Student: The target is eukaryotic translation initiation factor 5A.

Target sequence: MSDTENDDIPQEDYTNAGSGASLTYPVQCSSLRKNGHVVINNRPCKVVEMSTSKTGKHGHAKVNITGIDIFSGKKYEEICPSTHNIDVPNVSRNEYSVIYITDDSYLSLLKEDGTTKDDLKVPEGEIGENITAAIDAGKDVLVTVISALGEEGVVSYKEKSEK

Starting binder: QEEFYDAFYAMMDFLENPEEYTEDEFEELRDEFEEEFDEEIRRLLEAEEDQGPDLARIVRNFIDAEFEAEEYLREKFEEENQ

Modelled complex:
């Protein structure tokens, strides 16, 4: 039975939710490039190493891929025949003003439409400590959030620059 | 290591203050940043088991810089075409 059971693919593209509703898109493995993205083991990964191998002069080319999970940092490896498809995650980046930090260490973030986003915790470690200190000092703080495959993480912050 | 973060912050400073740099300096900064990313990834992968939090952090920093660089280049293209 072939994977050309064709009606599934168009629905991902034609749902009118083409904004954000499609979490991945397929590419040939040979089209992947270092520093691109790939889904391995259902995780959104950045490609950090790649190589191609062949079995003899006439053997099939295979792509060896090493990826790092964007959120956990776990290493994954995948071997894919160069003509086969592999999924690439749609990765997005958003910047939000921090309104305040809640008592249970959540960020209250201002979205472009004027509503709040309240579902992210202050990150652990030095970045979270610096964000908290800046807010406590009364500074205007912007955080950057990376999203992929339904998961999100704070990546950086900045203080509104003194002009 | 510290070289990665130095390169990352230099790249981000350029992207926030592009008038302080030439286009040649941007290309140099970007090349250095990519080299430092590769070296830091390699170092963490060659270390003992599972440097997950540090790996995730530098990967997300790299992604952040990629988006900012794409936005800068898009804005530059729009300026040159109007």
């Amino acid at each position: 039975m072939s994977d050309t059971e064709n009606d599934d693919i168009p629905q991902e593209d034609y749902t009118n939710a083409g904004s954000g509703a499609s979490l991945t898109y397929p590419v040939q493995c040979s089209s992947l490039r270092k520093n691109g993205h790939v889904v391995i083991n259902n995780r959104p990964c950045k490609v950090v190493e790649m190589s191609t191998s062949k079995t003899g002069k006439h053997g099939h080319a295979k792509v060896n891929i090493t990826g790092i999970d964007i959120f956990s940092g776990k290493k994954y490896e995948e071997i894919c025949p160069s003509t086969h498809n592999i999924d690439v995650p749609n990765v997005s980046r958003n910047e939000y003003s921090v309104i305040y930090i809640t008592d249970d260490s959540y960020l209250s973030l201002l979205k472009e439409d004027g509503t709040t986003k309240d579902d992210l915790k202050v990150p652990e470690g030095e970045i979270g400590e610096n964000i908290t200190a800046a807010i406590d000092a009364g500074k205007d703080v912007l955080v950057t959030v990376i999203s992929a495959l339904g998961e999100e993480g704070v990546v950086s912050y900045k203080e509104k620059s003194e002009k | 290591q510290e070289e990665f973060y130095d390169a990352f912050y230099a790249m981000m400073d350029f992207l926030e203050n592009p008038e302080e740099y030439t286009e040649d300096e941007f290309e140099e900064l970007r090349d250095e940043f990519e080299e430092e990313f590769d070296e830091e990834i390699r170092r963490l992968l060659e270390a003992e088991e599972d440097q997950g939090p540090d790996l995730a952090r530098i990967v997300r920093n790299f992604i952040d810089a990629e988006f900012e660089a794409e936005e800068y280049l898009r804005e530059k293209f729009e300026e040159e075409n109007q």

Tutor: All structures and binding effects here are computed predictions, with no binder made or measured.

Student: The first trial is N61→L and E68→K. The binder's N61 grazes target V155, while E68 forms a salt bridge with target R93 and lies near E95.

Tutor: The pair is predicted to be beneficial and becomes the running best. L61 packs against V155, and K68 rests on R93 despite their shared charge. Added hydrophobic contact or relief from E95's repulsion may outweigh the lost bridge.

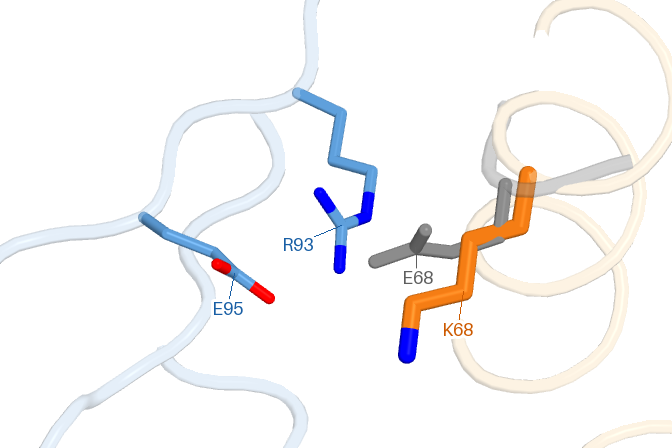
E68→K near target R93 and E95, with the old side chain gray, the new one orange and target residues blue. Each close-up shows one of several predicted models, with close polar atoms joined by dashes; the text goes by what most predictions agree on, which may be fewer bonds.

Student: Next come E32→R, D64→S and F67→M. E32 has no steady contact, D64 pairs with target R93 and touches V155, and F67 covers target V91, S92 and R93.

Tutor: These are predicted to be neutral, so the running best stands. S64 hydrogen-bonds to R93, M67 covers the same patch, and R32 makes no lasting contact. The replacements seem to do comparable jobs.

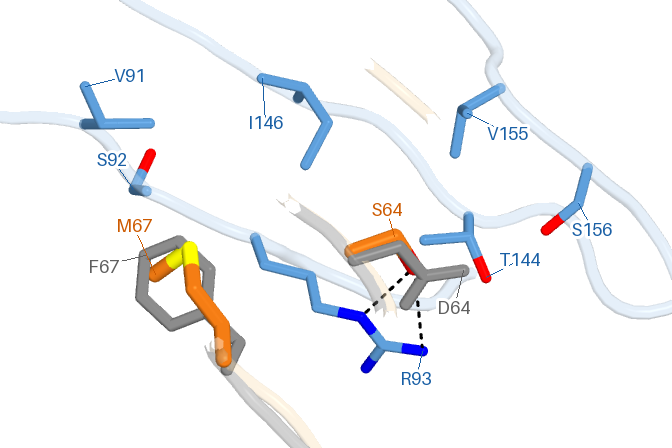
D64→S and F67→M by target V91, S92, R93 and V155.

Student: What about F37→L with D64→T? F37 leans on target K46, and D64 has its bridge to R93.

Tutor: That is predicted to be strongly deleterious. L37 loses K46, and T64 only brushes its neighbours. Since serine was tolerated at 64, the bridge alone is an unlikely explanation; the missing ring or threonine's branching may matter.

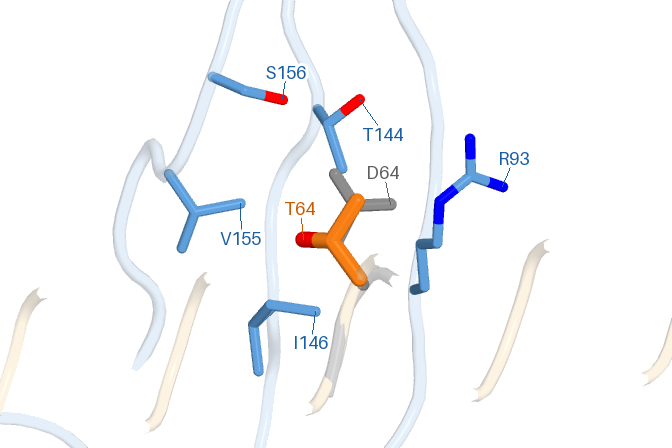
D64→T near target R93, T144, V155 and S156.

Student: And G52→D with A56→R? G52 skims target S72 and G73, while A56 sits against F71 and S72.

Tutor: The prediction is strongly deleterious. D52 reaches target G73 and K74, and R56 keeps alanine's partners, but binder F37, L45 and R60 lose packing. The larger residues may shift the binder, though neither can be singled out.

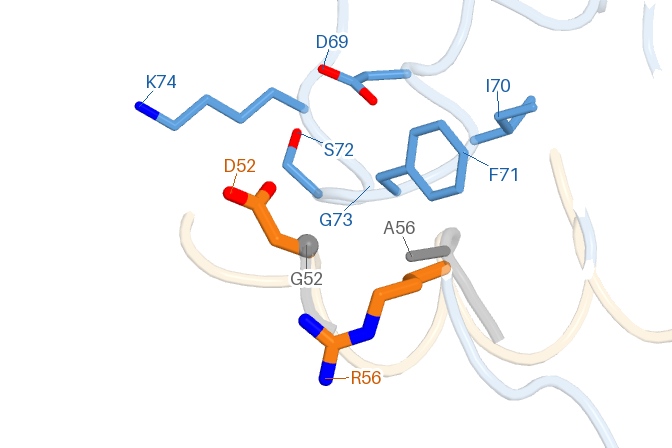
A56→R and G52→D along target F71 to K74.

Student: Suppose A56→S accompanies F67→A, at the target's F71–S72 loop and V91–R93 patch respectively?

Tutor: Together they are predicted to be deleterious. S56 hydrogen-bonds to the backbone of target I70 and F71, while binder R60 loses those bonds. A67 hardly reaches R93, so the uncovered patch is a plausible cost.

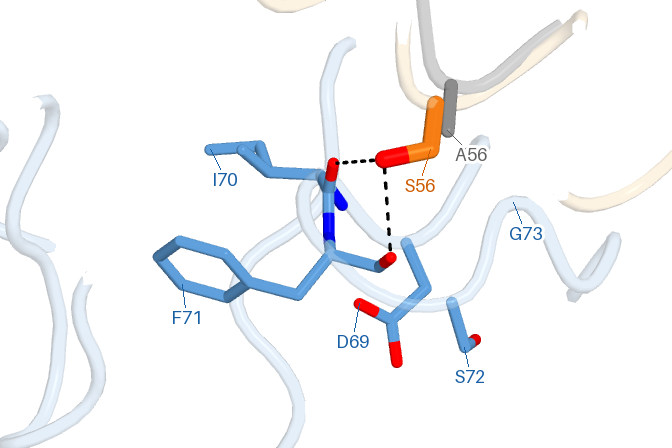
A56→S beside target I70, F71 and S72.

Student: How about I41→S and A56→P? I41 contacts target V48, and A56 lies against the F71 loop.

Tutor: They are predicted to be highly deleterious, and no reliable binding arrangement emerges. Serine gives up a hydrophobic side chain and proline can disrupt a helix, so either could be responsible.

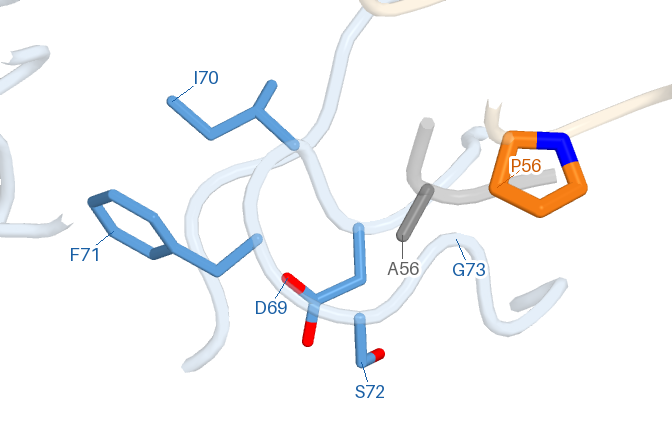
A56→P by the target's I70 to G73 stretch.

Student: Now take F37→L, R60→Y and L61→M. F37 touches target K46, and L61 touches V155. R60 hydrogen-bonds to the backbone of target I70 and F71, packing against both and V155.

Tutor: This set is also predicted to be strongly deleterious, with the binder's placement uncertain. F37→L recurs from an earlier setback, which casts suspicion on it, but tyrosine might also crowd the site.

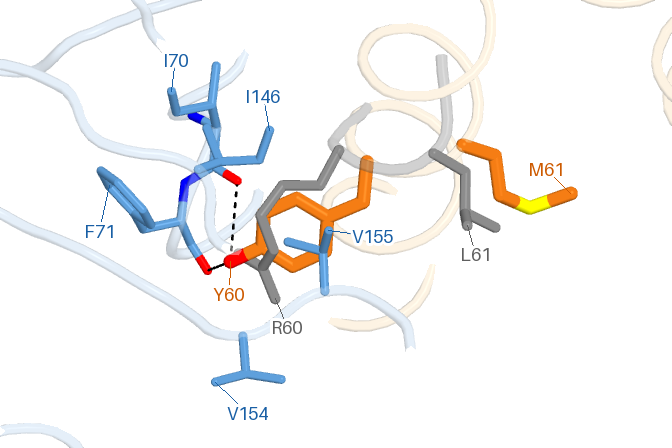
R60→Y and L61→M near target I70, F71 and V155.

Student: What of E16→N, D38→E and V59→Y? E16 grazes target K158, D38 pairs with K34, and V59 nestles among K46, I68 and I70.

Tutor: A strongly deleterious effect is predicted. N16 changes little, and E38 keeps the bridge while adding a hydrogen bond to target N35. Y59 trades I70 for V48, and binder F37, I41 and L45 lose packing, suggesting the ring wedges their helix away.

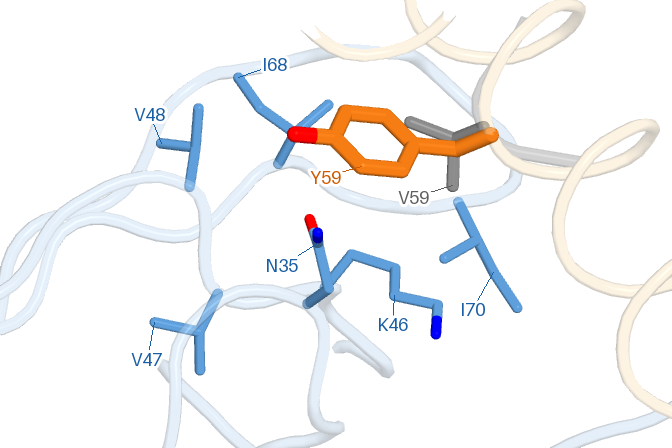
V59→Y among target K46, V48, I68 and I70.

Student: Then R60→M, D64→M and E66→D? R60 holds the target's I70–F71 backbone, while D64 and E66 form salt bridges with target R93 and K46.

Tutor: The combination is predicted to be neutral and isn't kept. Those polar links vanish, but M60 packs against target F71, I146, G153 and V155, and M64 against T144, V155 and S156. Hydrophobic contact apparently compensates.

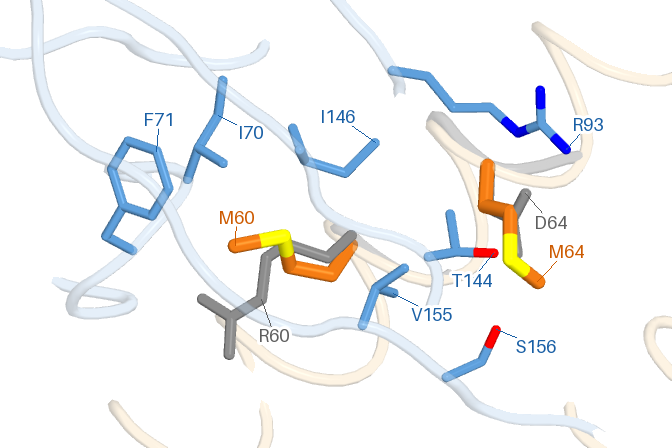
R60→M and D64→M near target F71, T144, I146 and V155.

Student: Consider P53→V and F62→L. P53 just brushes target S72, and F62 lies against N35 and K46.

Tutor: Those are predicted to be deleterious. V53 has no steady partner, and L62 keeps both of phenylalanine's, yet binder F37, L45 and A56 lose contacts. A subtle repositioning is possible, but the contacts leave the cause unclear.

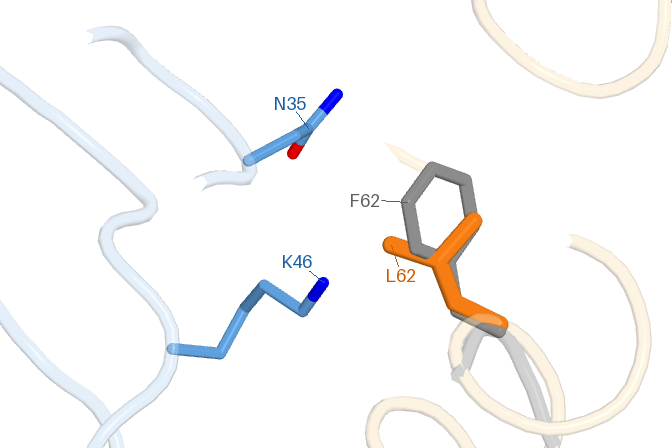
F62→L beside target N35 and K46.

Student: And I63→Q with F67→W? I63 packs against target K46, I70 and I146, and F67 spans V91 to R93.

Tutor: This trial is predicted to be severely deleterious. Q63 makes only glancing contacts, and W67 retains just R93. Glutamine probably suits the greasy surface poorly, and tryptophan may be too bulky.

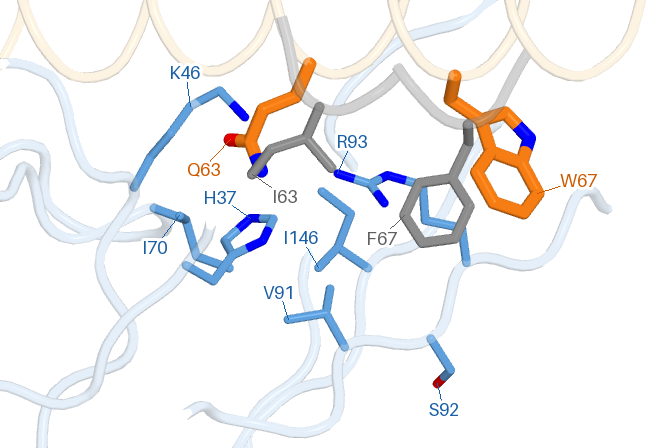
I63→Q and F67→W near target K46, I70, R93 and I146.

Student: What happens with L15→F, G52→E and R60→L? L15 has no steady contact, G52 skims target S72 and G73, and R60 bonds to the I70–F71 backbone.

Tutor: These are predicted to be beneficial, and all join the running best. L60 packs against target I70, F71, I146 and V155, E52 meets G73 and K74, and F15 stays unengaged. Binder R57 gains a hydrogen bond to V155's backbone, and F67 reaches I146. Leucine plausibly suits this hydrophobic cluster, though the credit can't be divided.

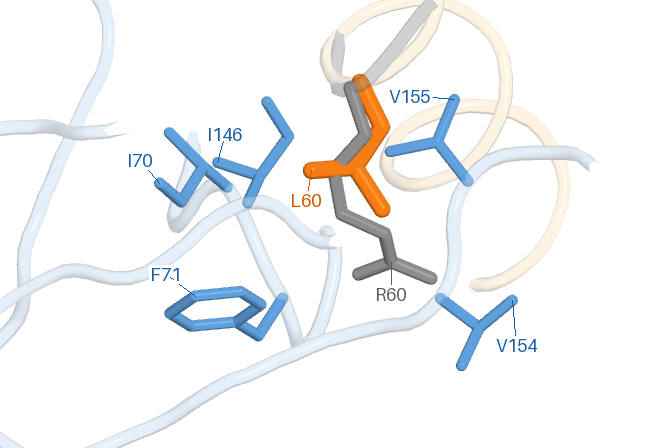
R60→L among target I70, F71, I146 and V155.

Student: On that design, what about E16→D and A56→R? E16 now lacks steady contacts, and A56 only grazes target I70 through G73.

Tutor: Their predicted effect is neutral, leaving the running best unchanged. D16 finds no partner. R56 packs on target F71 and hydrogen-bonds to its backbone, but binder L60 loses I70 and F71, perhaps cancelling the gain. The earlier A56→R setback may therefore reflect G52→D or the different background.

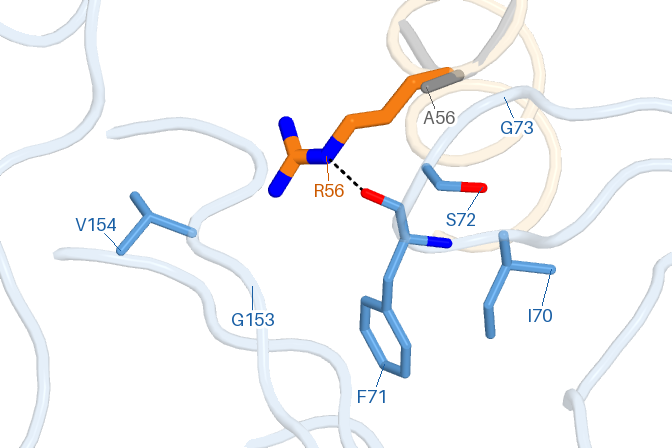
A56→R beside target F71 and S72.

Student: Next are E52→D, E66→Q and F67→Y. E52 contacts target G73 and K74, E66 pairs with K46, and F67 covers V91 to R93 plus I146.

Tutor: They are predicted to be strongly deleterious. The shorter D52 falls away from K74, and Q66 swaps the salt bridge for hydrogen bonds to K46 and N35's backbone. Y67 bonds to V91's backbone but packs only on R93. The new hydrogen bonds seem a poor substitute for lost packing.

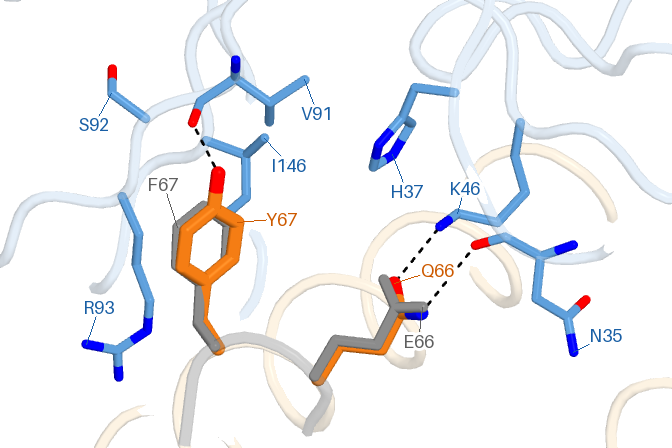
F67→Y and E66→Q near target N35, K46, V91 and R93.

Student: And E52→G, R57→M and V59→L? E52 rests on target G73 and K74, R57 bonds to V155's backbone, and V59 touches K46, I68 and I70.

Tutor: The result is predicted to be deleterious. L59 keeps valine's partners, but G52 loses its packing and M57 cannot make arginine's hydrogen bond, which may explain the decline.

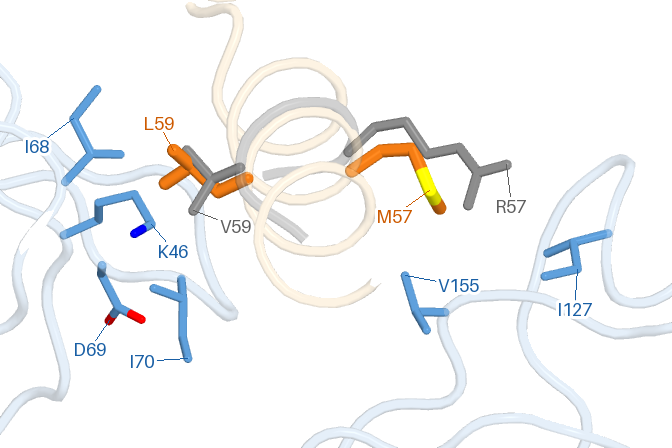
V59→L and R57→M near target K46, I68, I70 and V155.

Student: Which design is best overall?

Tutor: The one carrying L15→F, G52→E, R60→L, N61→L and E68→K. It is predicted to be a large improvement on the start, with a confidently modelled interface.

Final binder: QEEFYDAFYAMMDFFENPEEYTEDEFEELRDEFEEEFDEEIRRLLEAEEDQEPDLARIVLLFIDAEFKAEEYLREKFEEENQ

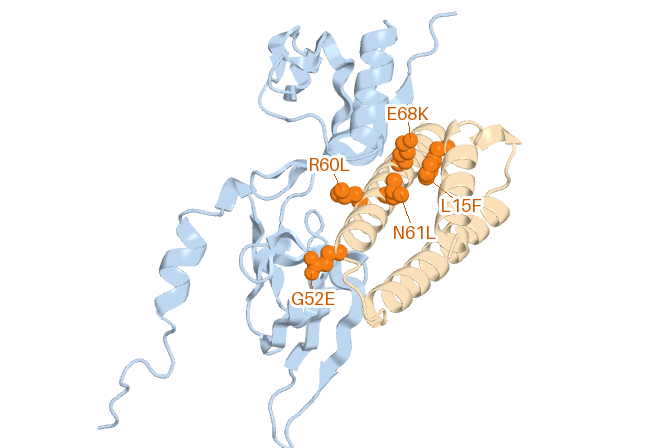
The final complex, with the target pale blue, the binder pale orange and mutated side chains as orange spheres.

Student: So what does this target want from a binder?

Tutor: The predictions favor a hydrophobic face on the binder's third helix. L55, V59, L60 and I63 cover the target surface formed by I68, I70, F71, I146 and V155, and F67 extends onto V91 to R93, where methionine also seems tolerated. Binder F37 and F62 rest on target K46, while I41 and L45 meet V48 and K75.

Around that core, the favored design has binder E52 reaching target K74, R57 bonding to V155's backbone, and acidic D38, D64 and E66 pairing with K34, R93 and K46. The last two bridges appear replaceable when packing compensates.

Most mutations came in groups, so individual warnings are tentative. The predictions argue against shrinking F37 or F62, polar residues at 41 or 63, tyrosine at 59 or 60, proline at 56, aspartate at 52, threonine at 64, and alanine, tyrosine or tryptophan at 67.